The target was a bacterial protein containing an HxlR-type helix-turn-helix domain, a fold generally associated with DNA binding. The site was a largely helical surface, rich in positively charged side chains, and the binder was a 90-residue miniprotein.

Target sequence: MAKRQHGSKEHPIVELLDSLGRRWSLRIIWELQDGPVKFRALRKACDGVSPSVLNTRVRELRRLELIRKTDHGYALTSDGKSLAAHLVELDRWARRWRKRHPDT

Starting binder: SIKAEEIEKLKSLISDEDNKEEFYGIFETQLNKLTALKAAGEATPEAIRDVLEEFLADAAEFSKETKVSSETMEKLIEKTLELFEEFLNQ

Computed backbone of the complex, before any changes:
């Protein structure tokens, strides 16, 4: 099997979107925009997601250097904050796109 | 599967509710991997070692990031490994 086993290094946005596209990953970033949030509160913000699923999402976001753990809970890194700002702009675009195509 | 009573005994070693849920997330992550390996007939010594190494690394990070004592961490690790062994022998 000569296929790549991980996300393509030639397309960093594809690798990033694979990680961000997993359930709860974007929700975690959204919840951290206003400051640190502890593990239990993140679980509640993610509709009571199982501890193992949340642990897996948090580990991946930490590996990507988008979040870090502090004494006050999980917080966005500077890269995480920058990414969140881009996601806000994408959300605004998506809302306008939906208005132009409400039947889609 | 692991009995709910044994899981509660493991959790009871941690008094802080946030730390308790976080450690259980670490535990459950690795138990789920062992469960999948066993179901697929792929619970080889190498695959089990990889799970255990990952668990120990996560536990060490948890220990550094929390105020859970080294004595408590030793008990958590010992009990977790005991439960994983019992699960694998079912």
């Amino acid at each position: 099997m000569a296929k790549r086993q991980h996300g393509s290094k030639e397309h960093p946005i594809v690798e990033l979107l694979d990680s961000l596209g997993r359930r709860w990953s974007l929700r975690i970033i959204w919840e951290l925009q206003d400051g640190p949030v502890k593990f239990r509160a993140l679980r509640k913000a993610c509709d009571g997601v199982s501890p193992s699923v949340l642990n897996t999402r948090v580990r991946e976001l930490r590996r990507l250097e988008l979040i870090r753990k502090t004494d006050h809970g999980y917080a966005l890194t500077s890269d995480g904050k920058s990414l969140a700002a881009h996601l806000v702009e994408l959300d605004r675009w998506a809302r306008r796109w939906r208005k132009r195509h409400p039947d889609t | 599967s692991i009995k709910a009573e044994e899981i509660e005994k493991l959790k009871s070693l941690i008094s802080d509710e946030d730390n308790k849920e976080e450690f259980y997330g670490i535990f459950e992550t690795q138990l789920n991997k062992l469960t999948a390996l066993k179901a697929a007939g792929e619970a080889t010594p190498e695959a089990i070692r990889d799970v255990l190494e990952e668990f120990l690394a996560d536990a060490a990070e948890f220990s550094k990031e929390t105020k859970v004592s080294s004595e408590t961490m030793e008990k958590l690790i010992e009990k977790t490994l005991e439960l994983f062994e019992e699960f694998l022998n079912q």

At the start, the binder's second helix ran from target F39, R40 and R43 to target P51, S52 and N55, while its third helix presented acidic side chains to target R59 and R62. Every structure and effect on binding described here was computed, not measured. Each variant was made by mutating the baseline, the best binder up to that point, and was compared with it.

## Variant 1: D58Q

Binder D58, in the third helix, lay against target R59 and formed a salt bridge with it. Changing it to glutamine strengthened predicted binding, and D58Q entered the baseline. Q58 gave up the salt bridge but stayed against R59 and added a hydrogen bond to target N55. Its longer, neutral side chain probably served both neighbours better.

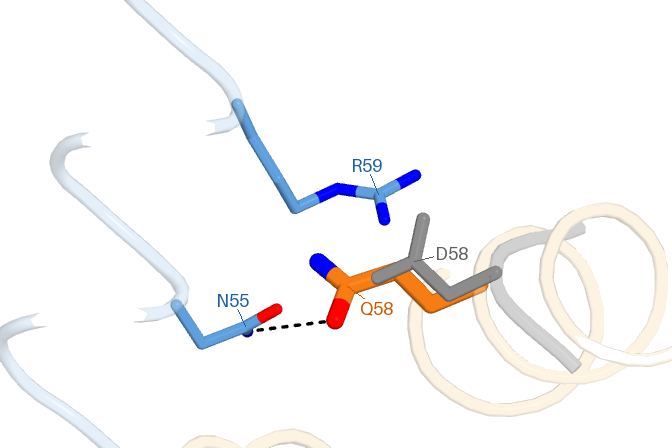
D58Q beside target N55 and R59, with the old side chain gray, the new one orange and target residues blue. Throughout, dashed lines are the polar contacts of just the one model drawn; the discussion ignores those that don't recur across predictions.

## Variant 2: G25F

Phenylalanine replaced binder G25, a second-helix residue that only grazed target P51, S52 and N55. Predicted binding became much weaker, and the binder could no longer be placed reliably on the target. Glycine has no side chain, so its sparse contacts may have marked a close approach with no room for a ring.

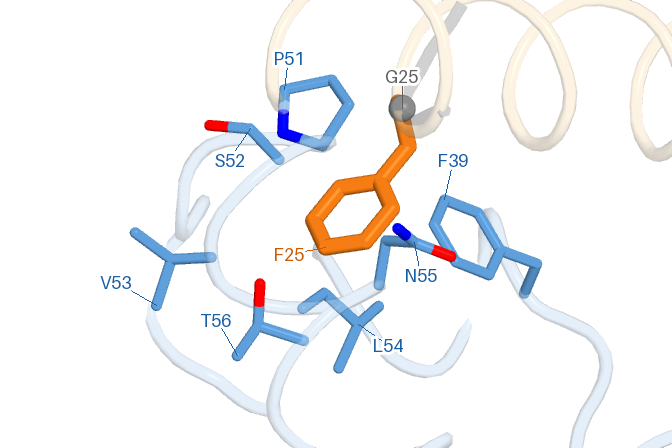
G25F laid onto the baseline's pose, near target P51, S52 and N55.

## Variant 3: D18W

Binder D18, which rested on target K38 and hydrogen-bonded to the backbone of target R40, became tryptophan. The result was far weaker predicted binding, with no dependable model of the complex. A small carboxylate can accept hydrogen bonds from backbone amides, a role the bulky indole presumably could not fill.

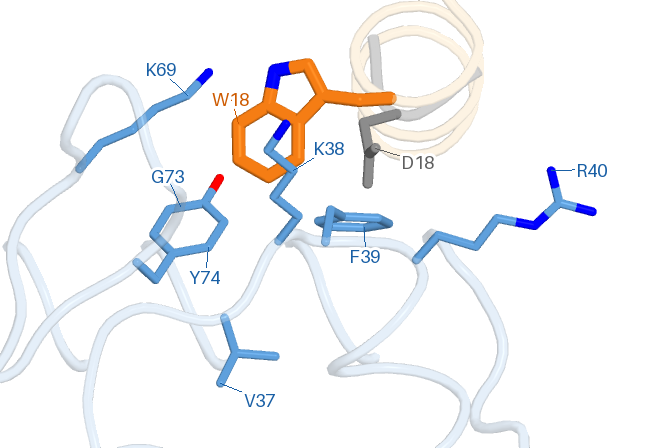
D18W with target residues including K38, F39 and R40.

## Variant 4: G25H

Histidine was tried at binder G25, in light contact with target P51, S52 and N55. Binding was predicted to be much weaker, and no convincing arrangement of the two chains emerged. A polar ring had now fared like a nonpolar one, which pointed to size as the likely problem.

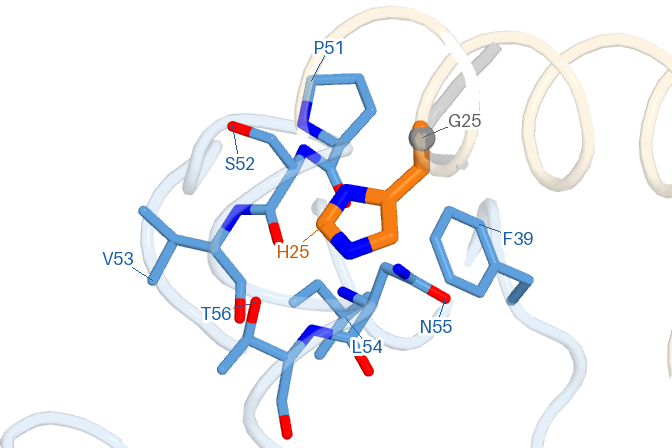
G25H overlaid on the baseline's pose, near target P51, S52 and N55.

## Variant 5: T29Y

Binder T29 hydrogen-bonded to target N55 and the backbone of target S52. With tyrosine there, predicted binding weakened sharply. Y29 only brushed target S52 and T56, and binder E28 also lost a hydrogen bond to S52. The ring probably carried its hydroxyl too far out to stand in for threonine's.

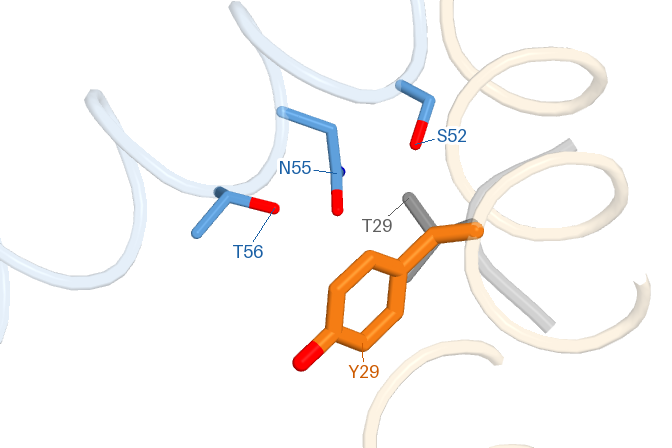
T29Y beside target S52, N55 and T56.

## Variant 6: E65A

Alanine replaced binder E65, a salt-bridge partner of target R62. This weakened predicted binding. A65 touched target K69, and binder D18 gained contact with target F39, but these contacts apparently did not make up for the lost charge pair.

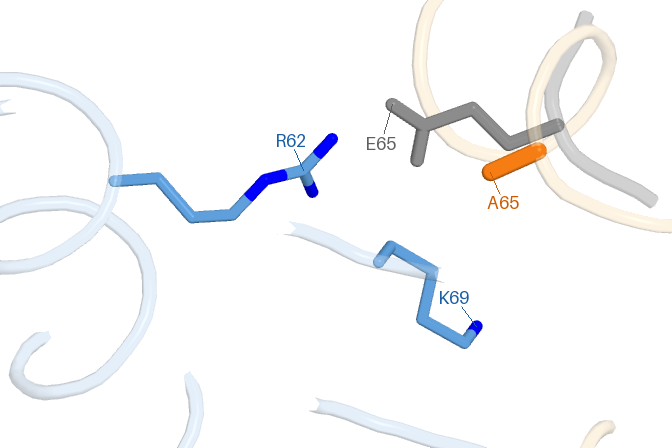
E65A beside target R62 and K69.

## Variant 7: E65D

The same binder glutamate, paired with target R62, was shortened to aspartate. Predicted binding was stronger, and E65D joined D58Q in the baseline. D65 kept the salt bridge and lay against target K69, while binder E61 settled against R62. The shorter acid may have allowed a closer fit without sacrificing charge.

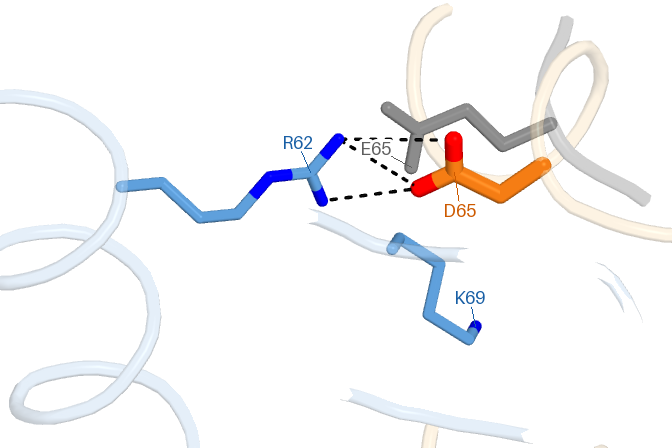
E65D beside target R62 and K69.

## Variant 8: E17Q/E21D/E22F

Three binder glutamates changed together. E17 had touched target R40, and E21 had lain against target F39 and R40 while forming salt bridges with R40 and R43. E22 had contacted target F39, paired with target K69 and hydrogen-bonded to target Y74. The combination gave much weaker predicted binding and no trustworthy placement. Shortening one acid and removing two others plausibly disrupted the charge network, though no single mutation could be blamed.

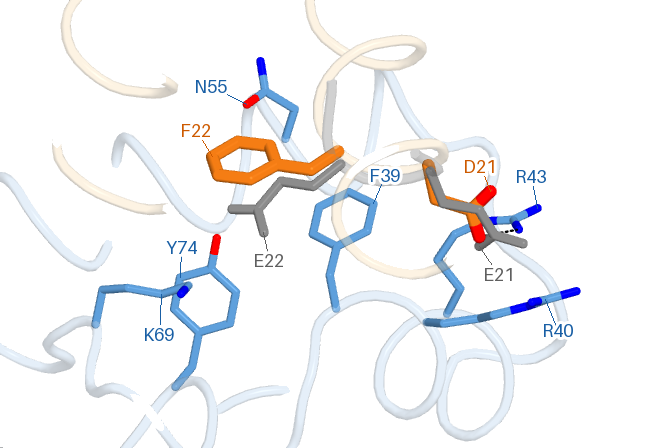
E21D and E22F among target F39, R40, R43, K69 and Y74.

## Variant 9: E28Q/Q58R/D65L

Before these mutations, binder E28 hydrogen-bonded to target S52, binder Q58 met target N55 and R59, and binder D65 paired with target R62 and touched target K69. Predicted binding was far weaker afterwards, and the binder's position was uncertain. Losing two acids and adding an arginine likely suited this positive surface poorly, but the individual effects were not separable.

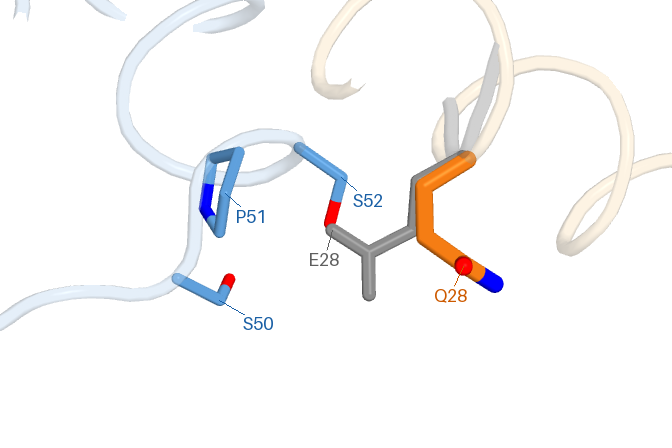
E28Q laid onto the baseline's pose, beside target S50, P51 and S52.

## Variant 10: N19Q/S69K/S70K

Binder N19 in the second helix became glutamine, while binder S69 in a loop and S70 in the fourth helix became lysines. None had been in consistent contact with the target. Predicted binding grew stronger, and all three mutations were carried forward. The new residues made no lasting target contacts either, so the contacts did not explain the gain or show which mutation mattered.

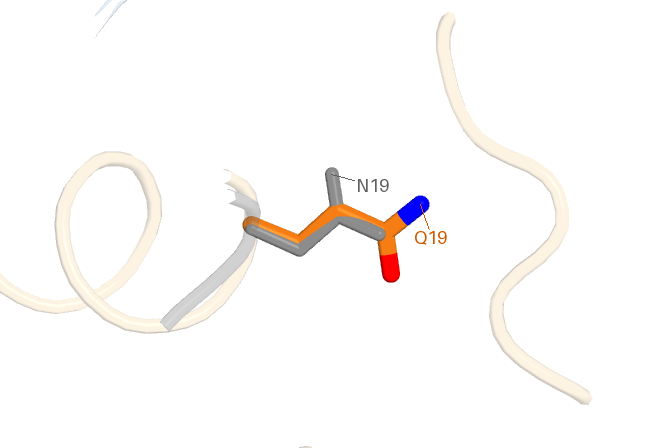
N19Q, with no target residue close enough to be drawn.

## Variant 11: Q58D

Binder Q58, which now hydrogen-bonded to both N55 and R59 of the target, was returned to aspartate. The reversal made predicted binding weaker. D58 recovered its salt bridge with R59 but lost those hydrogen bonds, supporting the idea that reaching both residues was worth more here than pairing charges.

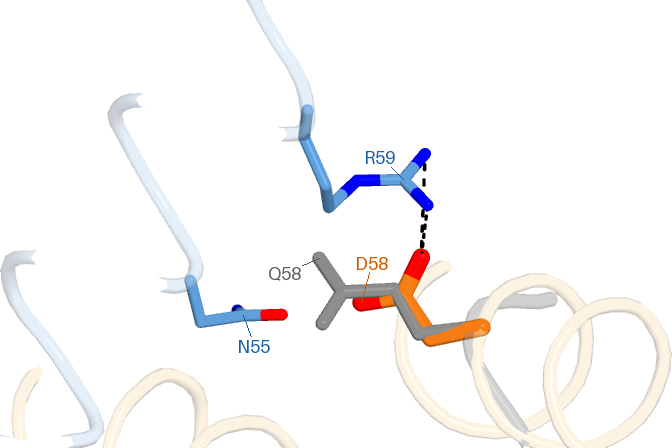
Q58D beside target N55 and R59.

## Variant 12: D18S

Serine replaced binder D18, which lay against target K38 and F39 and hydrogen-bonded to the backbone of target F39 and R40. Weaker predicted binding followed. S18 kept the backbone bonds but lost the packing. Elsewhere, binder E17 gained a salt bridge with target R40, and binder Q58 lost its hydrogen bonds to target R59. Aspartate's shape and charge seemed to contribute beyond hydrogen bonding alone.

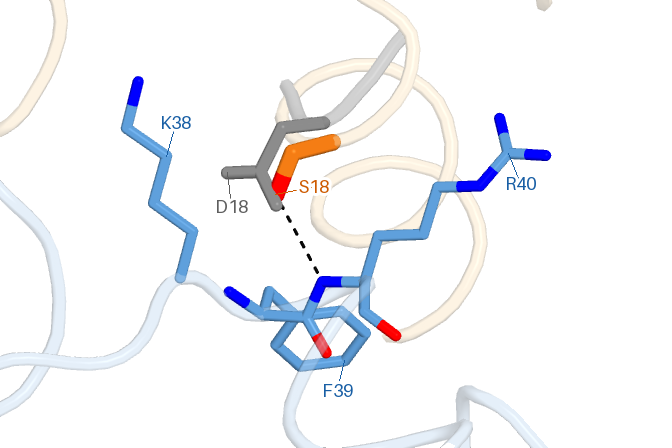
D18S beside target K38, F39 and R40.

## Variant 13: E17D

Binder E17, which only skimmed target R40 in this baseline, was shortened to aspartate. Predicted binding was essentially unchanged, and the mutation was not kept. D17 did form a salt bridge with R40, but the cost of displacing water from both charges may have cancelled the benefit.

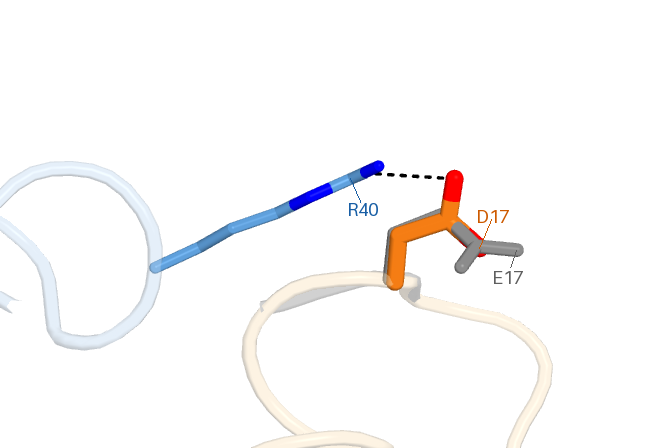
E17D beside target R40.

## Variant 14: E22G/I26V/Q58F

Glycine replaced binder E22, the partner of target F39, K69 and Y74. Valine replaced binder I26, which lightly touched target N55 and R59, and phenylalanine replaced binder Q58, which hydrogen-bonded to both. Together they left predicted binding much weaker, without a reliable bound structure. Lost polar contacts on both helices, and glycine's tendency to loosen a helix, could each have contributed.

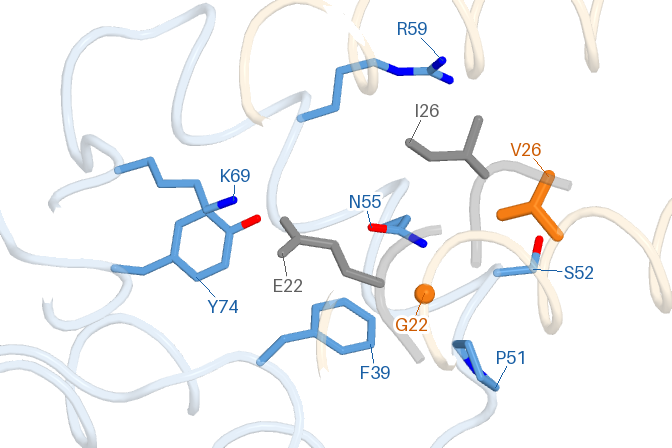
E22G and I26V among target F39, N55, R59, K69 and Y74.

## Variant 15: T29Q

Binder T29, hydrogen-bonded to target N55 and the backbone of target S52, became glutamine. The prediction was for weaker binding. Q29 bonded to target N55 and T56 but let go of S52. Binder N32 also lost its hydrogen bond to S52, as did binder Q58 those to target R59. As with tyrosine, a longer side chain appeared to disturb the surrounding network.

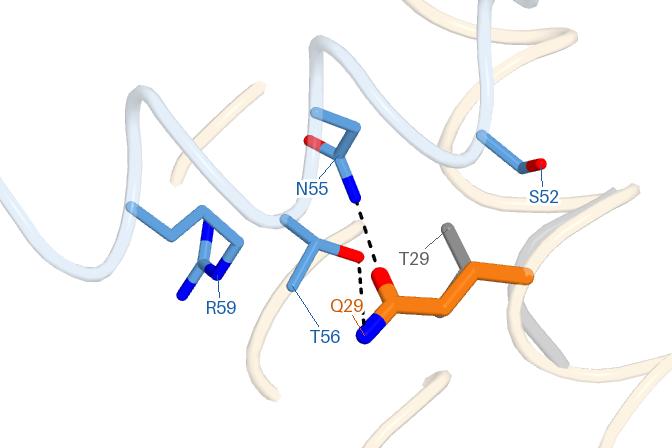
T29Q beside target S52, N55, T56 and R59.

## Variant 16: E21W/E22W/E61K

Tryptophans replaced binder E21, paired with target R40 and R43, and binder E22, paired with target K69. Lysine replaced binder E61, which bridged target R59 and R62. Predicted binding weakened greatly, and the complex could not be modelled with confidence. Added bulk, lost salt bridges and charge repulsion were all plausible causes, but could not be told apart.

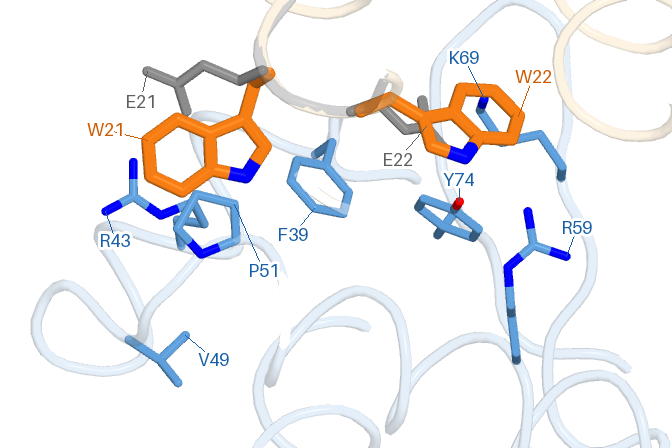
E21W and E22W overlaid on the baseline's pose, near target F39, R43, K69 and Y74.

## Variant 17: E28Y/Q58D/D65E

Tyrosine replaced binder E28, which hydrogen-bonded to the side chain and backbone of target S52. Binder Q58, on target N55 and R59, and binder D65, on target R62 and K69, reverted to their starting residues. Predicted binding came out far weaker. Y28 scarcely reached S52, although D58 paired with R59 and E65 with both R62 and K69. Binder E22 and E61 lost their packing against target Y74 and R62, respectively. The extra salt bridges apparently could not offset the lost hydrogen bonds and looser fit.

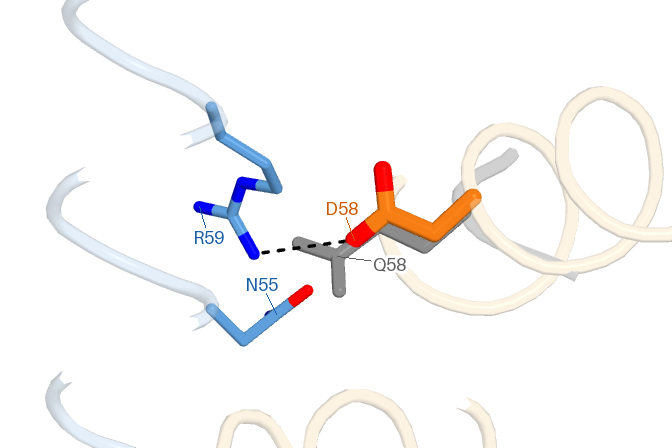
Q58D beside target N55 and R59.

## The resulting design

The best design was variant 10, carrying N19Q/D58Q/E65D/S69K/S70K. Its predicted binding was much stronger than that of the starting binder, and its interface was modelled with confidence.

Final binder: SIKAEEIEKLKSLISDEDQKEEFYGIFETQLNKLTALKAAGEATPEAIRDVLEEFLAQAAEFSKDTKVKKETMEKLIEKTLELFEEFLNQ

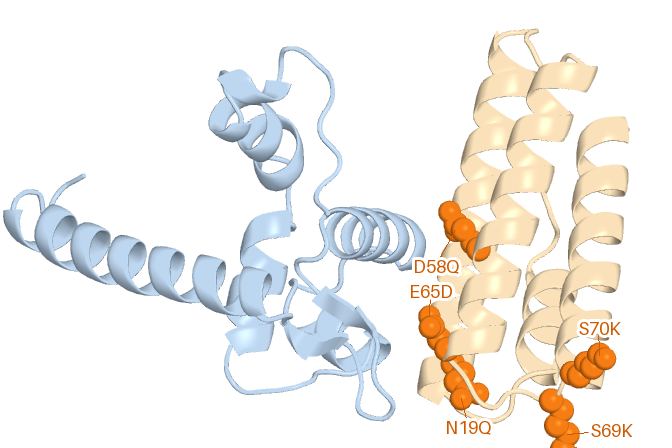
The final complex, with the target pale blue, the binder pale orange and side chains that differ from the start as orange spheres.

On the binder's second helix, the predictions favored aspartate at 18 against the backbone of target F39 and R40. They also favored keeping glutamates at 21, for target R40 and R43, and at 22, for target K69 and Y74, although these were changed only in combinations. Around target P51, S52 and N55, the preferred surface was compact, with glycine at binder position 25 and threonine at 29. Binder Y24 supplied packing there, and binder E28 and N32 supplied hydrogen bonds.

On the third helix, the predictions favored glutamine at 58 to span target N55 and R59, an acid retained at 61 for target R59 and R62, and a short acid at 65 for target R62. They argued against rings at binder positions 18, 25 and 29, and against combinations that stripped acids from the interface. Overall, they favored an acidic face with side chains sized to preserve close hydrogen bonds, since an added salt bridge alone did not ensure stronger predicted binding.